Minibinder variants against the ankyrin repeat protein RBE_0150

The target is the putative ankyrin repeat protein RBE_0150 from Rickettsia bellii.

Target sequence: MIEYLTNKFLNSKQTLLEKIVQIHDKKINITKLAKTLIEKSDCTKIDNTIGQKLLIKATYANDLDLVKALHDKGVKLGTKDLLGRTSLHHAIKAGAGKDLIEFLIDNAGIDINACDKSGSTLMHWAVNSHHIPAIKLLQTKKADYFTPDYLGQTPLKLAEYYGHDDVIELLAENSSAGYYV

Starting binder: SKAEKIEAIADDFDAEHEDIADDVTDLVNAANNPDYRRPPDRRRRGIKHGYTPDENVEELEEILEEFNRSERRSMRRAERL

Predicted structure:
């Protein structure tokens, strides 16, 4: 009997979330609306399809609270899209804060050295976005940054190509901790 | 019976959820299409014709909070049985 009501309430909540994620207007903060439904729920899981859409929007909004709420409700944080990209790639591209990126690294079950369909690793993405906090976090987590993408570009070569001297210094300064002897 | 009382709680919730879902649908459609017109039977609820994003967000938040309160009330009623 109580389980019957619990399932009914879960299905109703999923229906409302499905409608909210259809909002196109970028001025509307849908992560706030989603949190209103999610954070005070007593007994819910979120459908993974809806959860993936909310996760991407949360990363672009730099909304760590929603990312944590989605994780607590059973949403997989490490799912790859059709281009081999994860929520962590989206967070780096969006310029998300250090705390959100670190939470994803630590909790998403993502292979930190995995590449997308272009051969680009997370370090390639961080260099391409000029995301200094992400570069430093990836170095602290001992991510690979020596493997070239499918065009033969290493993260260091990308930084040199863009003329980003601060990134060049970061990658060169810490390269002695890599696989060389 | 306890089963009949649970079904009554579920029926009350379903009716309230249908109204909430209609309001959410109208506000989503208005957010996505500035020419959106609500069905005539819902226009008299004080929600503005031709919604602005700010007005729609505040109303939508209140509607979602009402849903959460209704869910909690319904569960508490059931737990007392």
């Amino acid at each position: 009997m109580i389980e019957y009501l619990t399932n009914k309430f879960l299905n109703s909540k999923q229906t409302l979330l499905e409608k909210i994620v259809q909002i196109h207007d970028k001025k509307i903060n849908i992560t706030k609306l989603a949190k209103t439904l999610i954070e005070k729920s007593d007994c819910t899981k979120i459908d993974n399809t809806i959860g993936q859409k909310l996760l991407i929007k949360a990363t672009y909004a730099n909304d760590l609270d929603l990312v944590k709420a989605l994780h607590d409700k059973g949403v997989k944080l490490g799912t790859k899209d059709l281009l081999g990209r994860t929520s962590l790639h989206h967070a780096i591209k969006a310029g998300a804060g250090k705390d959100l990126i670190e939470f994803l690294i630590d909790n998403a079950g993502i292979d930190i050295n995995a590449c997308d369909k272009s051969g680009s690793t997370l370090m390639h993405w961080a260099v391409n976005s000029h995301h200094i906090p992400a570069i430093k976090l990836l170095q602290t987590k001992k991510a690979d940054y020596f493997t070239p993408d499918y065009l033969g570009q290493t993260p260091l070569k990308l930084a040199e190509y863009y003329g980003h001297d601060d990134v060049i210094e970061l990658l060169a300064e810490n390269s002695s901790a890599g696989y060389y002897v | 019976s306890k089963a009949e009382k649970i079904e009554a709680i579920a029926d009350d919730f379903d009716a309230e959820h249908e109204d909430i879902a209609d309001d959410v649908t109208d506000l989503v459609n208005a957010a996505n299409n500035p020419d959106y017109r609500r069905p005539p039977d819902r226009r008299r609820r004080g929600i503005k014709h031709g919604y602005t994003p700010d007005e729609n967000v505040e109303e939508l938040e209140e509607i979602l909070e009402e849903f959460n309160r209704s869910e909690r009330r319904s569960m508490r009623r059931a737990e007392r049985l």

All structures and outcomes below are predictions from a model, and none has been checked by experiment.

Round 1. The binder takes T25E and V57I. T25, on helix 1, hydrogen-bonds to target K19, and V57, on helix 2, rests against target I28. Predicted binding is essentially unchanged, so the starting design remains the baseline. E25 forms a salt bridge with target K19, and I57 still meets target I28. Each substitution seems to trade one workable contact for a comparable one.

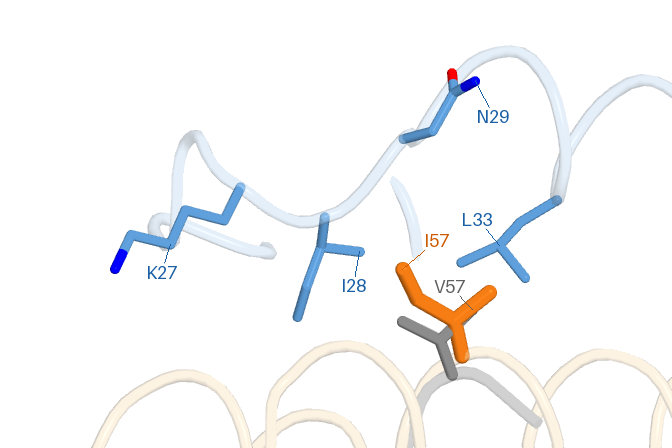
V57I with target K27, I28, N29 and L33; close-ups show the old side chain in gray, the new one in orange and target residues in blue. Throughout, dashed lines are the polar contacts of just the one model drawn; a bond that most other predictions lack is treated as absent in the text.

Round 2. N32L replaces a helix 1 asparagine that hydrogen-bonds to the backbone of target Q22 and H24 and touches I23 and H24. The variant is probably inferior by the score and is set aside. L32 lies against target D25 and I28 instead. A leucine side chain cannot hydrogen-bond to the backbone around this target loop, which may explain the apparent cost.

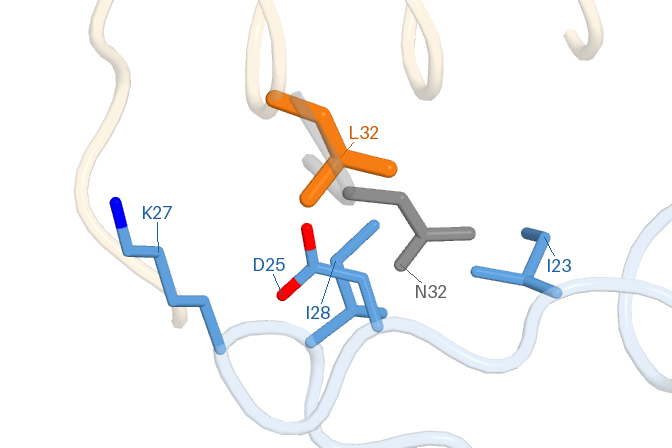
N32L with target I23, D25, K27 and I28, the old binder superimposed on the new pose.

Round 3. F13Y and F67L alter both helices. Binder F13 contacts target K8, F9 and S12, while F67 contacts target S12, K13, L16 and L37. Predicted binding is greatly improved, and both substitutions enter the baseline. Y13 keeps the ring's contacts and adds a hydrogen bond to target S12, whereas L67 only grazes target K13, L16 and S41. The added bond may help, as may having less bulk at 67, but this round cannot separate the two.

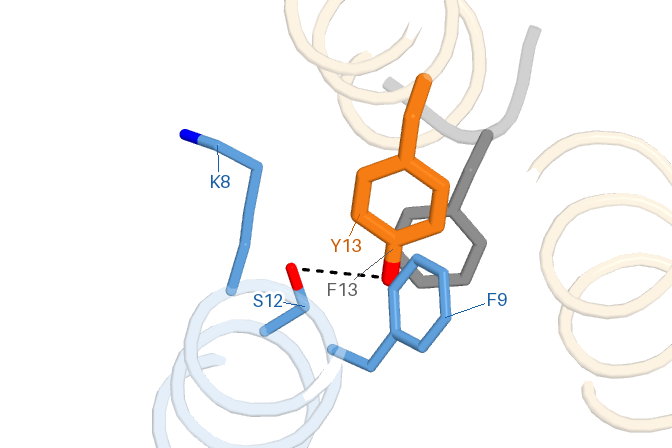
F13Y with target K8, F9 and S12.

Round 4. E71M changes a helix 2 glutamate that touches target F9 and forms a salt bridge with K13. The variant is predicted to bind much more weakly, and E71 stays. M71 reaches both target residues but has no charge to pair with the lysine. Losing the salt bridge is the likely cause, although the one between binder D54 and target K32 also disappears.

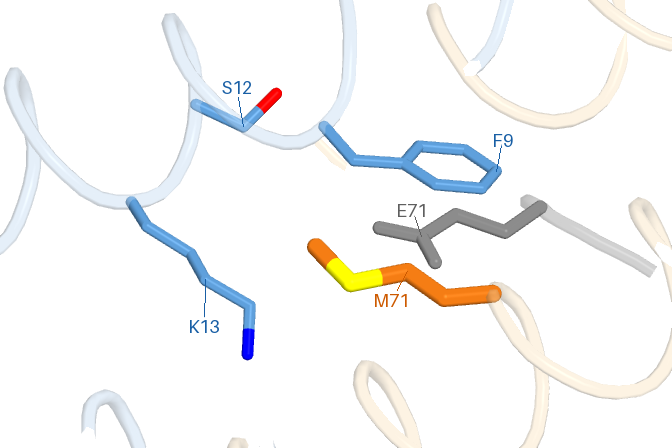
E71M beside target F9, S12 and K13.

Round 5. L64I reshapes a helix 2 side chain that, in the current baseline, sits against target T36, L37 and K40. The result is slightly superior by the score and becomes the baseline. I64 retains those neighbors and also reaches target S41. Branching closer to the backbone may fit this patch a little better while keeping the position hydrophobic.

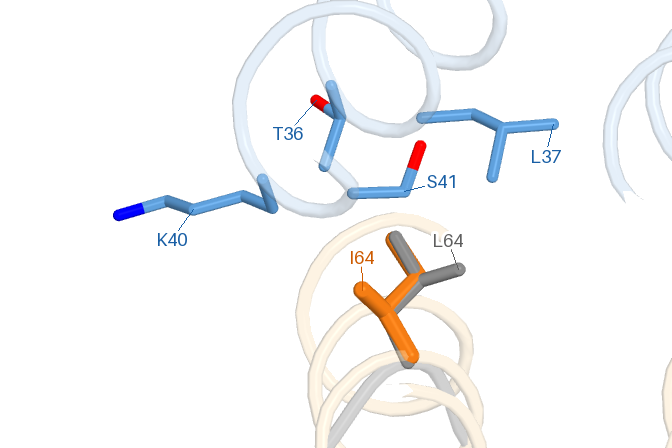
L64I among target T36, L37, K40 and S41.

Round 6. I6L, H49N and P53D come together. Binder I6, on helix 1, touches target Y4; H49, in the loop, has no stable target contact; and P53, on helix 2, touches target N29. Predicted binding is reduced, and none is kept. L6 spreads across target M1, Y4 and L5, N49 remains unengaged, and D53 still meets target N29. These contacts do not explain the decline, though elsewhere binder I9 and N56 lose target L5 and L33, respectively.

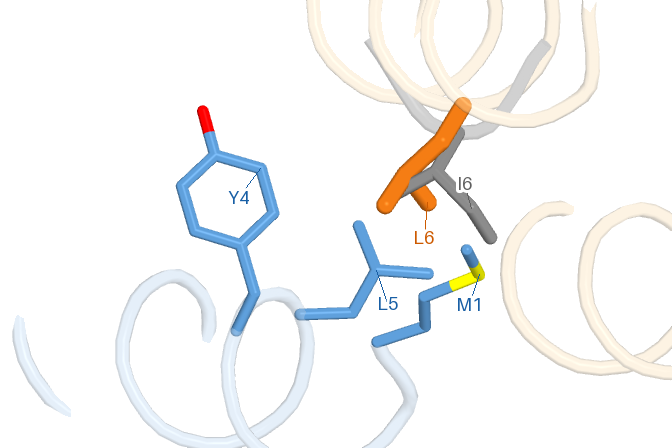
I6L with target M1, Y4 and L5.

Round 7. N32Q and N56Q lengthen two binder amides. N32 touches target H24 and hydrogen-bonds to its backbone, and N56, on helix 2, leans on target L33. The variant is about level by the score, so the baseline stands. Q32 bonds to the backbone of target H24 and D25, while Q56 only brushes target I28, N29 and L33. Glutamine is plausibly tolerated at 32 because it preserves the amide's hydrogen bonding.

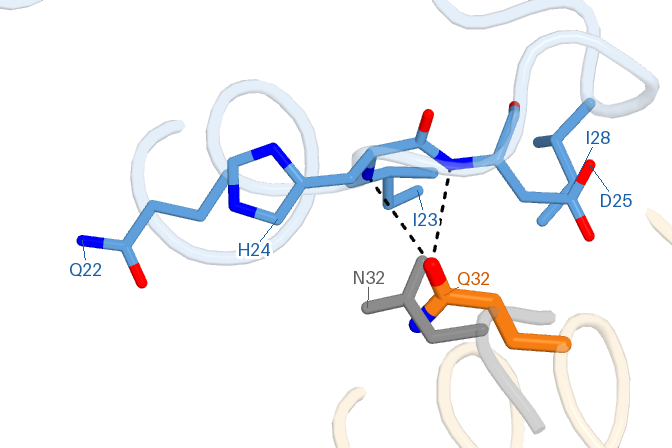
N32Q with target Q22, I23, H24, D25 and I28.

Round 8. The substitutions are Y13F, Y51I and V57S. Binder Y13 contacts target K8, F9 and S12 and hydrogen-bonds to the serine, loop residue Y51 skims target I28, and V57 touches target K32. This combination is predicted to bind more weakly and is dropped. F13 keeps the ring contacts without the hydrogen bond, I51 has no steady partner, and S57 makes only faint contact with target K32, L33 and T36. The result fits a useful role for the Y13 hydroxyl, but the other substitutions may share the cost.

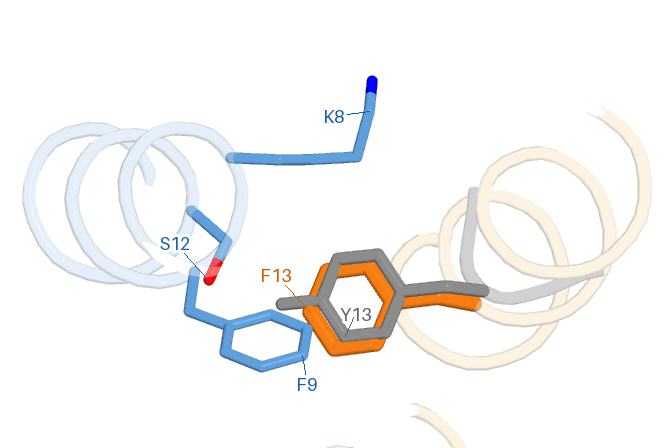
Y13F beside target K8, F9 and S12.

Round 9. I64V shortens the binder side chain lying against target T36, L37, K40 and S41. Predicted binding is about the same, and the baseline keeps I64. V64 gives up target T36 but holds the others, suggesting that a smaller branched hydrophobic residue is enough here.

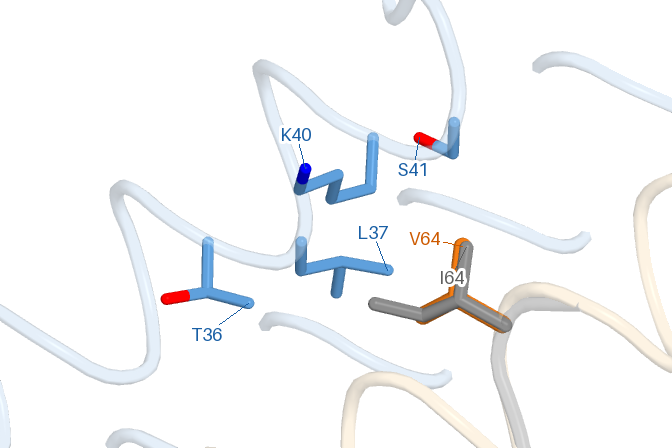
I64V among target T36, L37, K40 and S41.

Round 10. V24I is combined with Y51E and V57K. Binder V24, on helix 1, contacts target L16 and K19, Y51 lightly touches target I28, and V57 meets target K32. By the score the variant is far inferior, and it is discarded. I24 keeps the same partners, E51 has no lasting contact, and K57 lies against target K32 and T36. Repulsion between the two lysines is one possible cause, though extra bulk at 24 or the new loop charge could also matter.

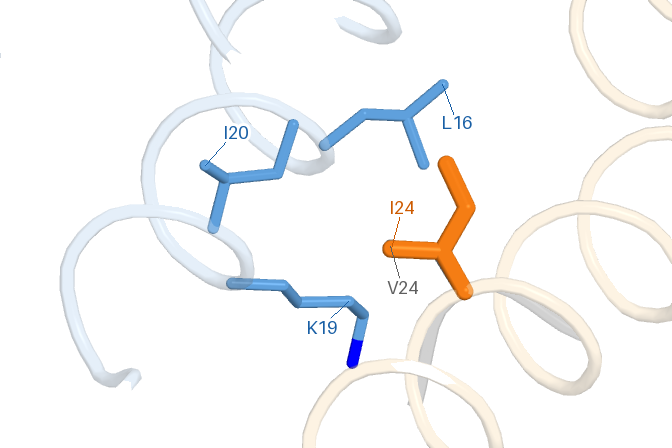
V24I with target L16, K19 and I20.

Round 11. N32F and I64D replace the binder amide bonded to the backbone of target H24 and the isoleucine against target T36, L37, K40 and S41. Predicted binding is sharply reduced, leaving the baseline as it is. The model cannot place this binder reliably, so no new contacts can be assigned. Phenylalanine lacks the amide's hydrogen bonding, and aspartate puts a charge where a hydrophobic side chain sat; either could be responsible.

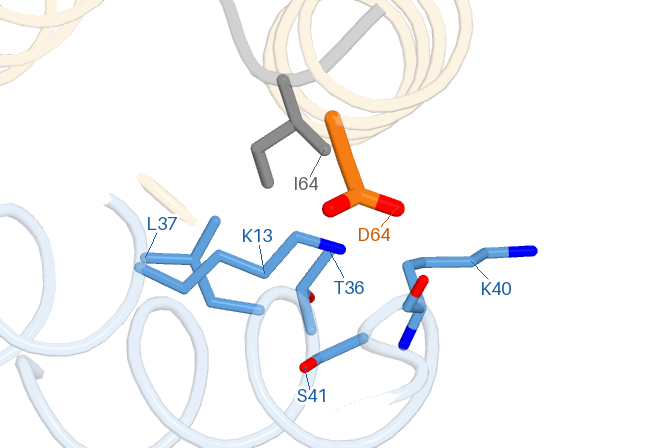
I64D with target K13, T36, L37, K40 and S41.

Round 12. A21Y and N32S both fall on helix 1. Binder A21 scarcely reaches target L16 and K19, and N32 bonds to the backbone of target H24. The pair is predicted to bind far more weakly and is not retained. Y21 hydrogen-bonds to target S12 and contacts S12, T15 and L16, while binder H17 loses its contacts with target S12 and L16. S32 only grazes target I23, H24 and D25. The tyrosine may displace its neighbor, and serine may be too short to make the backbone bond.

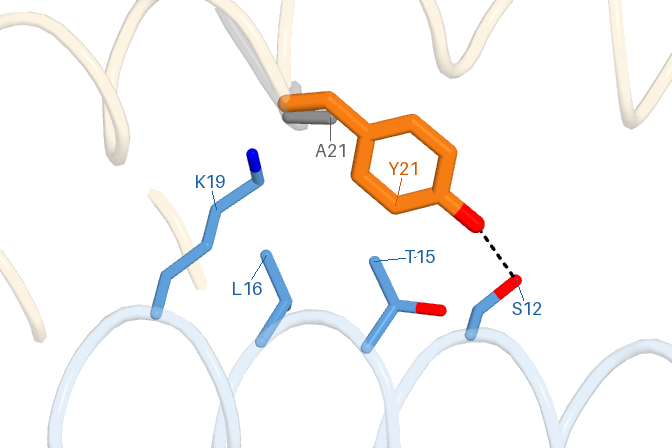
A21Y with target S12, T15, L16 and K19.

Round 13. The binder receives A31R, I64D and N68R. A31, on helix 1, nestles against target I23 and I28; I64 contacts target T36, L37, K40 and S41; and N68, on helix 2, hydrogen-bonds to the backbone of target K40. The variant is much inferior by the score, and the baseline holds. No trustworthy binding geometry emerges. Arginine may crowd the space at 31 or be repelled by target K40 at 68, and D64 is again a suspect, though never tested alone.

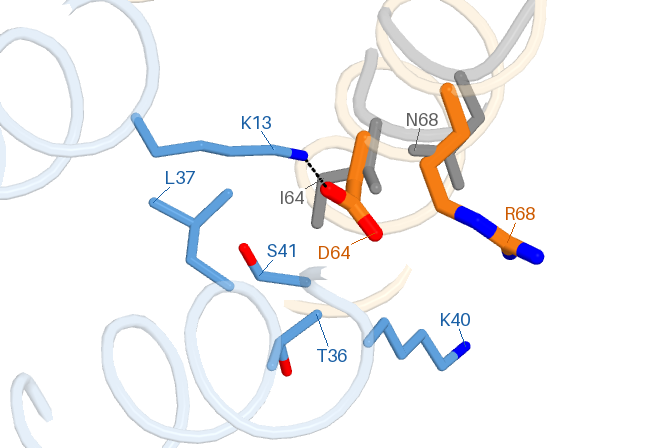
I64D and N68R with target K13, T36, L37, K40 and S41.

Round 14. N32H, I64Q and M75L span the interface. Binder N32 bonds to the backbone of target H24, I64 covers target T36, L37, K40 and S41, and M75, late in helix 2, touches target I2, T6 and F9. A large reduction in predicted binding follows, and all three are dropped. The modelled complex is too uncertain to read contacts from. A polar residue at 64 may be unfavorable even without a charge, but the changes at 32 and 75 confound that inference.

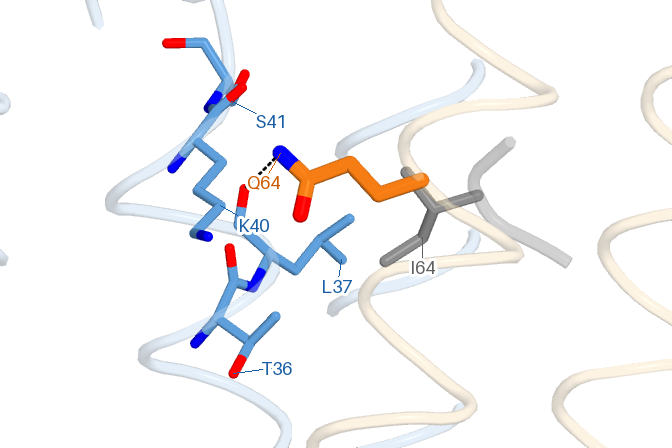
I64Q among target T36, L37, K40 and S41.

Round 15. I6L, H17F and I64V are applied together. Binder I6 touches target Y4; H17, on helix 1, lies against target S12 and L16; and I64 contacts target T36, L37, K40 and S41. The variant is predicted to bind slightly more tightly and becomes the baseline. L6 reaches target M1, Y4 and L5, F17 covers target S12, T15 and L16, and V64 retains target K40 and S41. Since I64V alone is about neutral, broader hydrophobic contact at 6 or 17 may supply the gain, even as binder Y13 loses some packing.

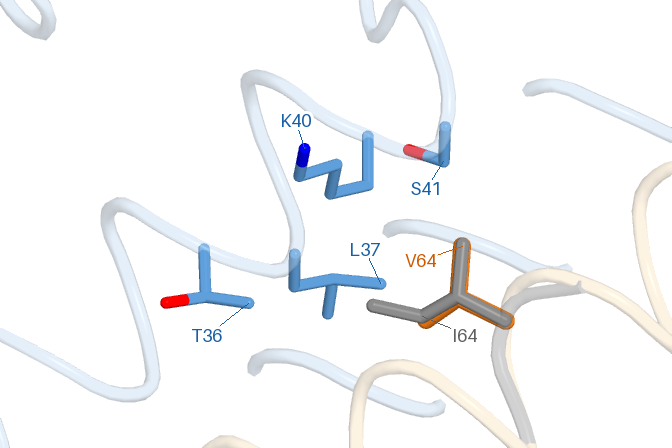
I64V with target T36, L37, K40 and S41.

The best design overall comes from round 15. It carries I6L, F13Y, H17F, L64V and F67L relative to the start and is far superior to it by the score.

Final binder: SKAEKLEAIADDYDAEFEDIADDVTDLVNAANNPDYRRPPDRRRRGIKHGYTPDENVEELEEIVEELNRSERRSMRRAERL

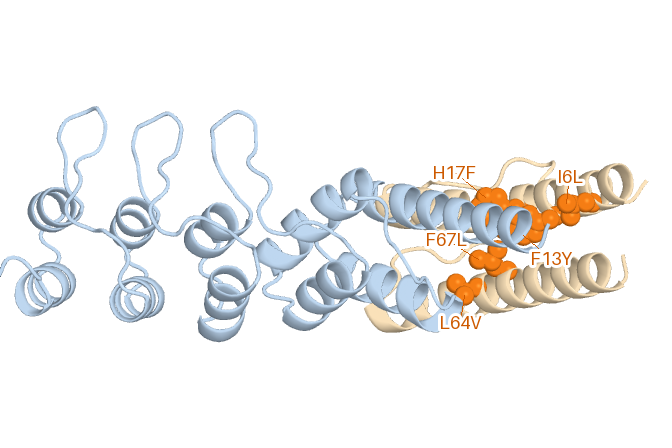
The whole final complex, with the target in pale blue, the binder in pale orange and side chains that differ from the start as orange spheres.

Against this target, the predictions favor two helices that combine hydrophobic packing with well-placed polar groups. On helix 1, they favor tyrosine at 13, with its ring against target F9 and its hydroxyl bonded to target S12, and an amide at 32 that can reach the backbone around target H24. Binder L6 and F17 cover nonpolar surface near target L5 and L16, although they, like Y13 and L67, are tested only alongside other substitutions. On helix 2, the clearest preference is for glutamate at 71, paired with target K13, and position 64 suits a branched hydrophobic residue such as isoleucine or valine. Binder D14 and D54 also pair with target K8 and K32, but neither is varied.

The predictions argue against replacing the charge at 71 with a hydrophobic side chain and, less firmly, against giving up the amide at 32. On the evidence of combined substitutions only, they also disfavor polar or charged residues at 64, bulky replacements for the alanines at 21 and 31, and positive charges at 57 and 68, which face target lysines.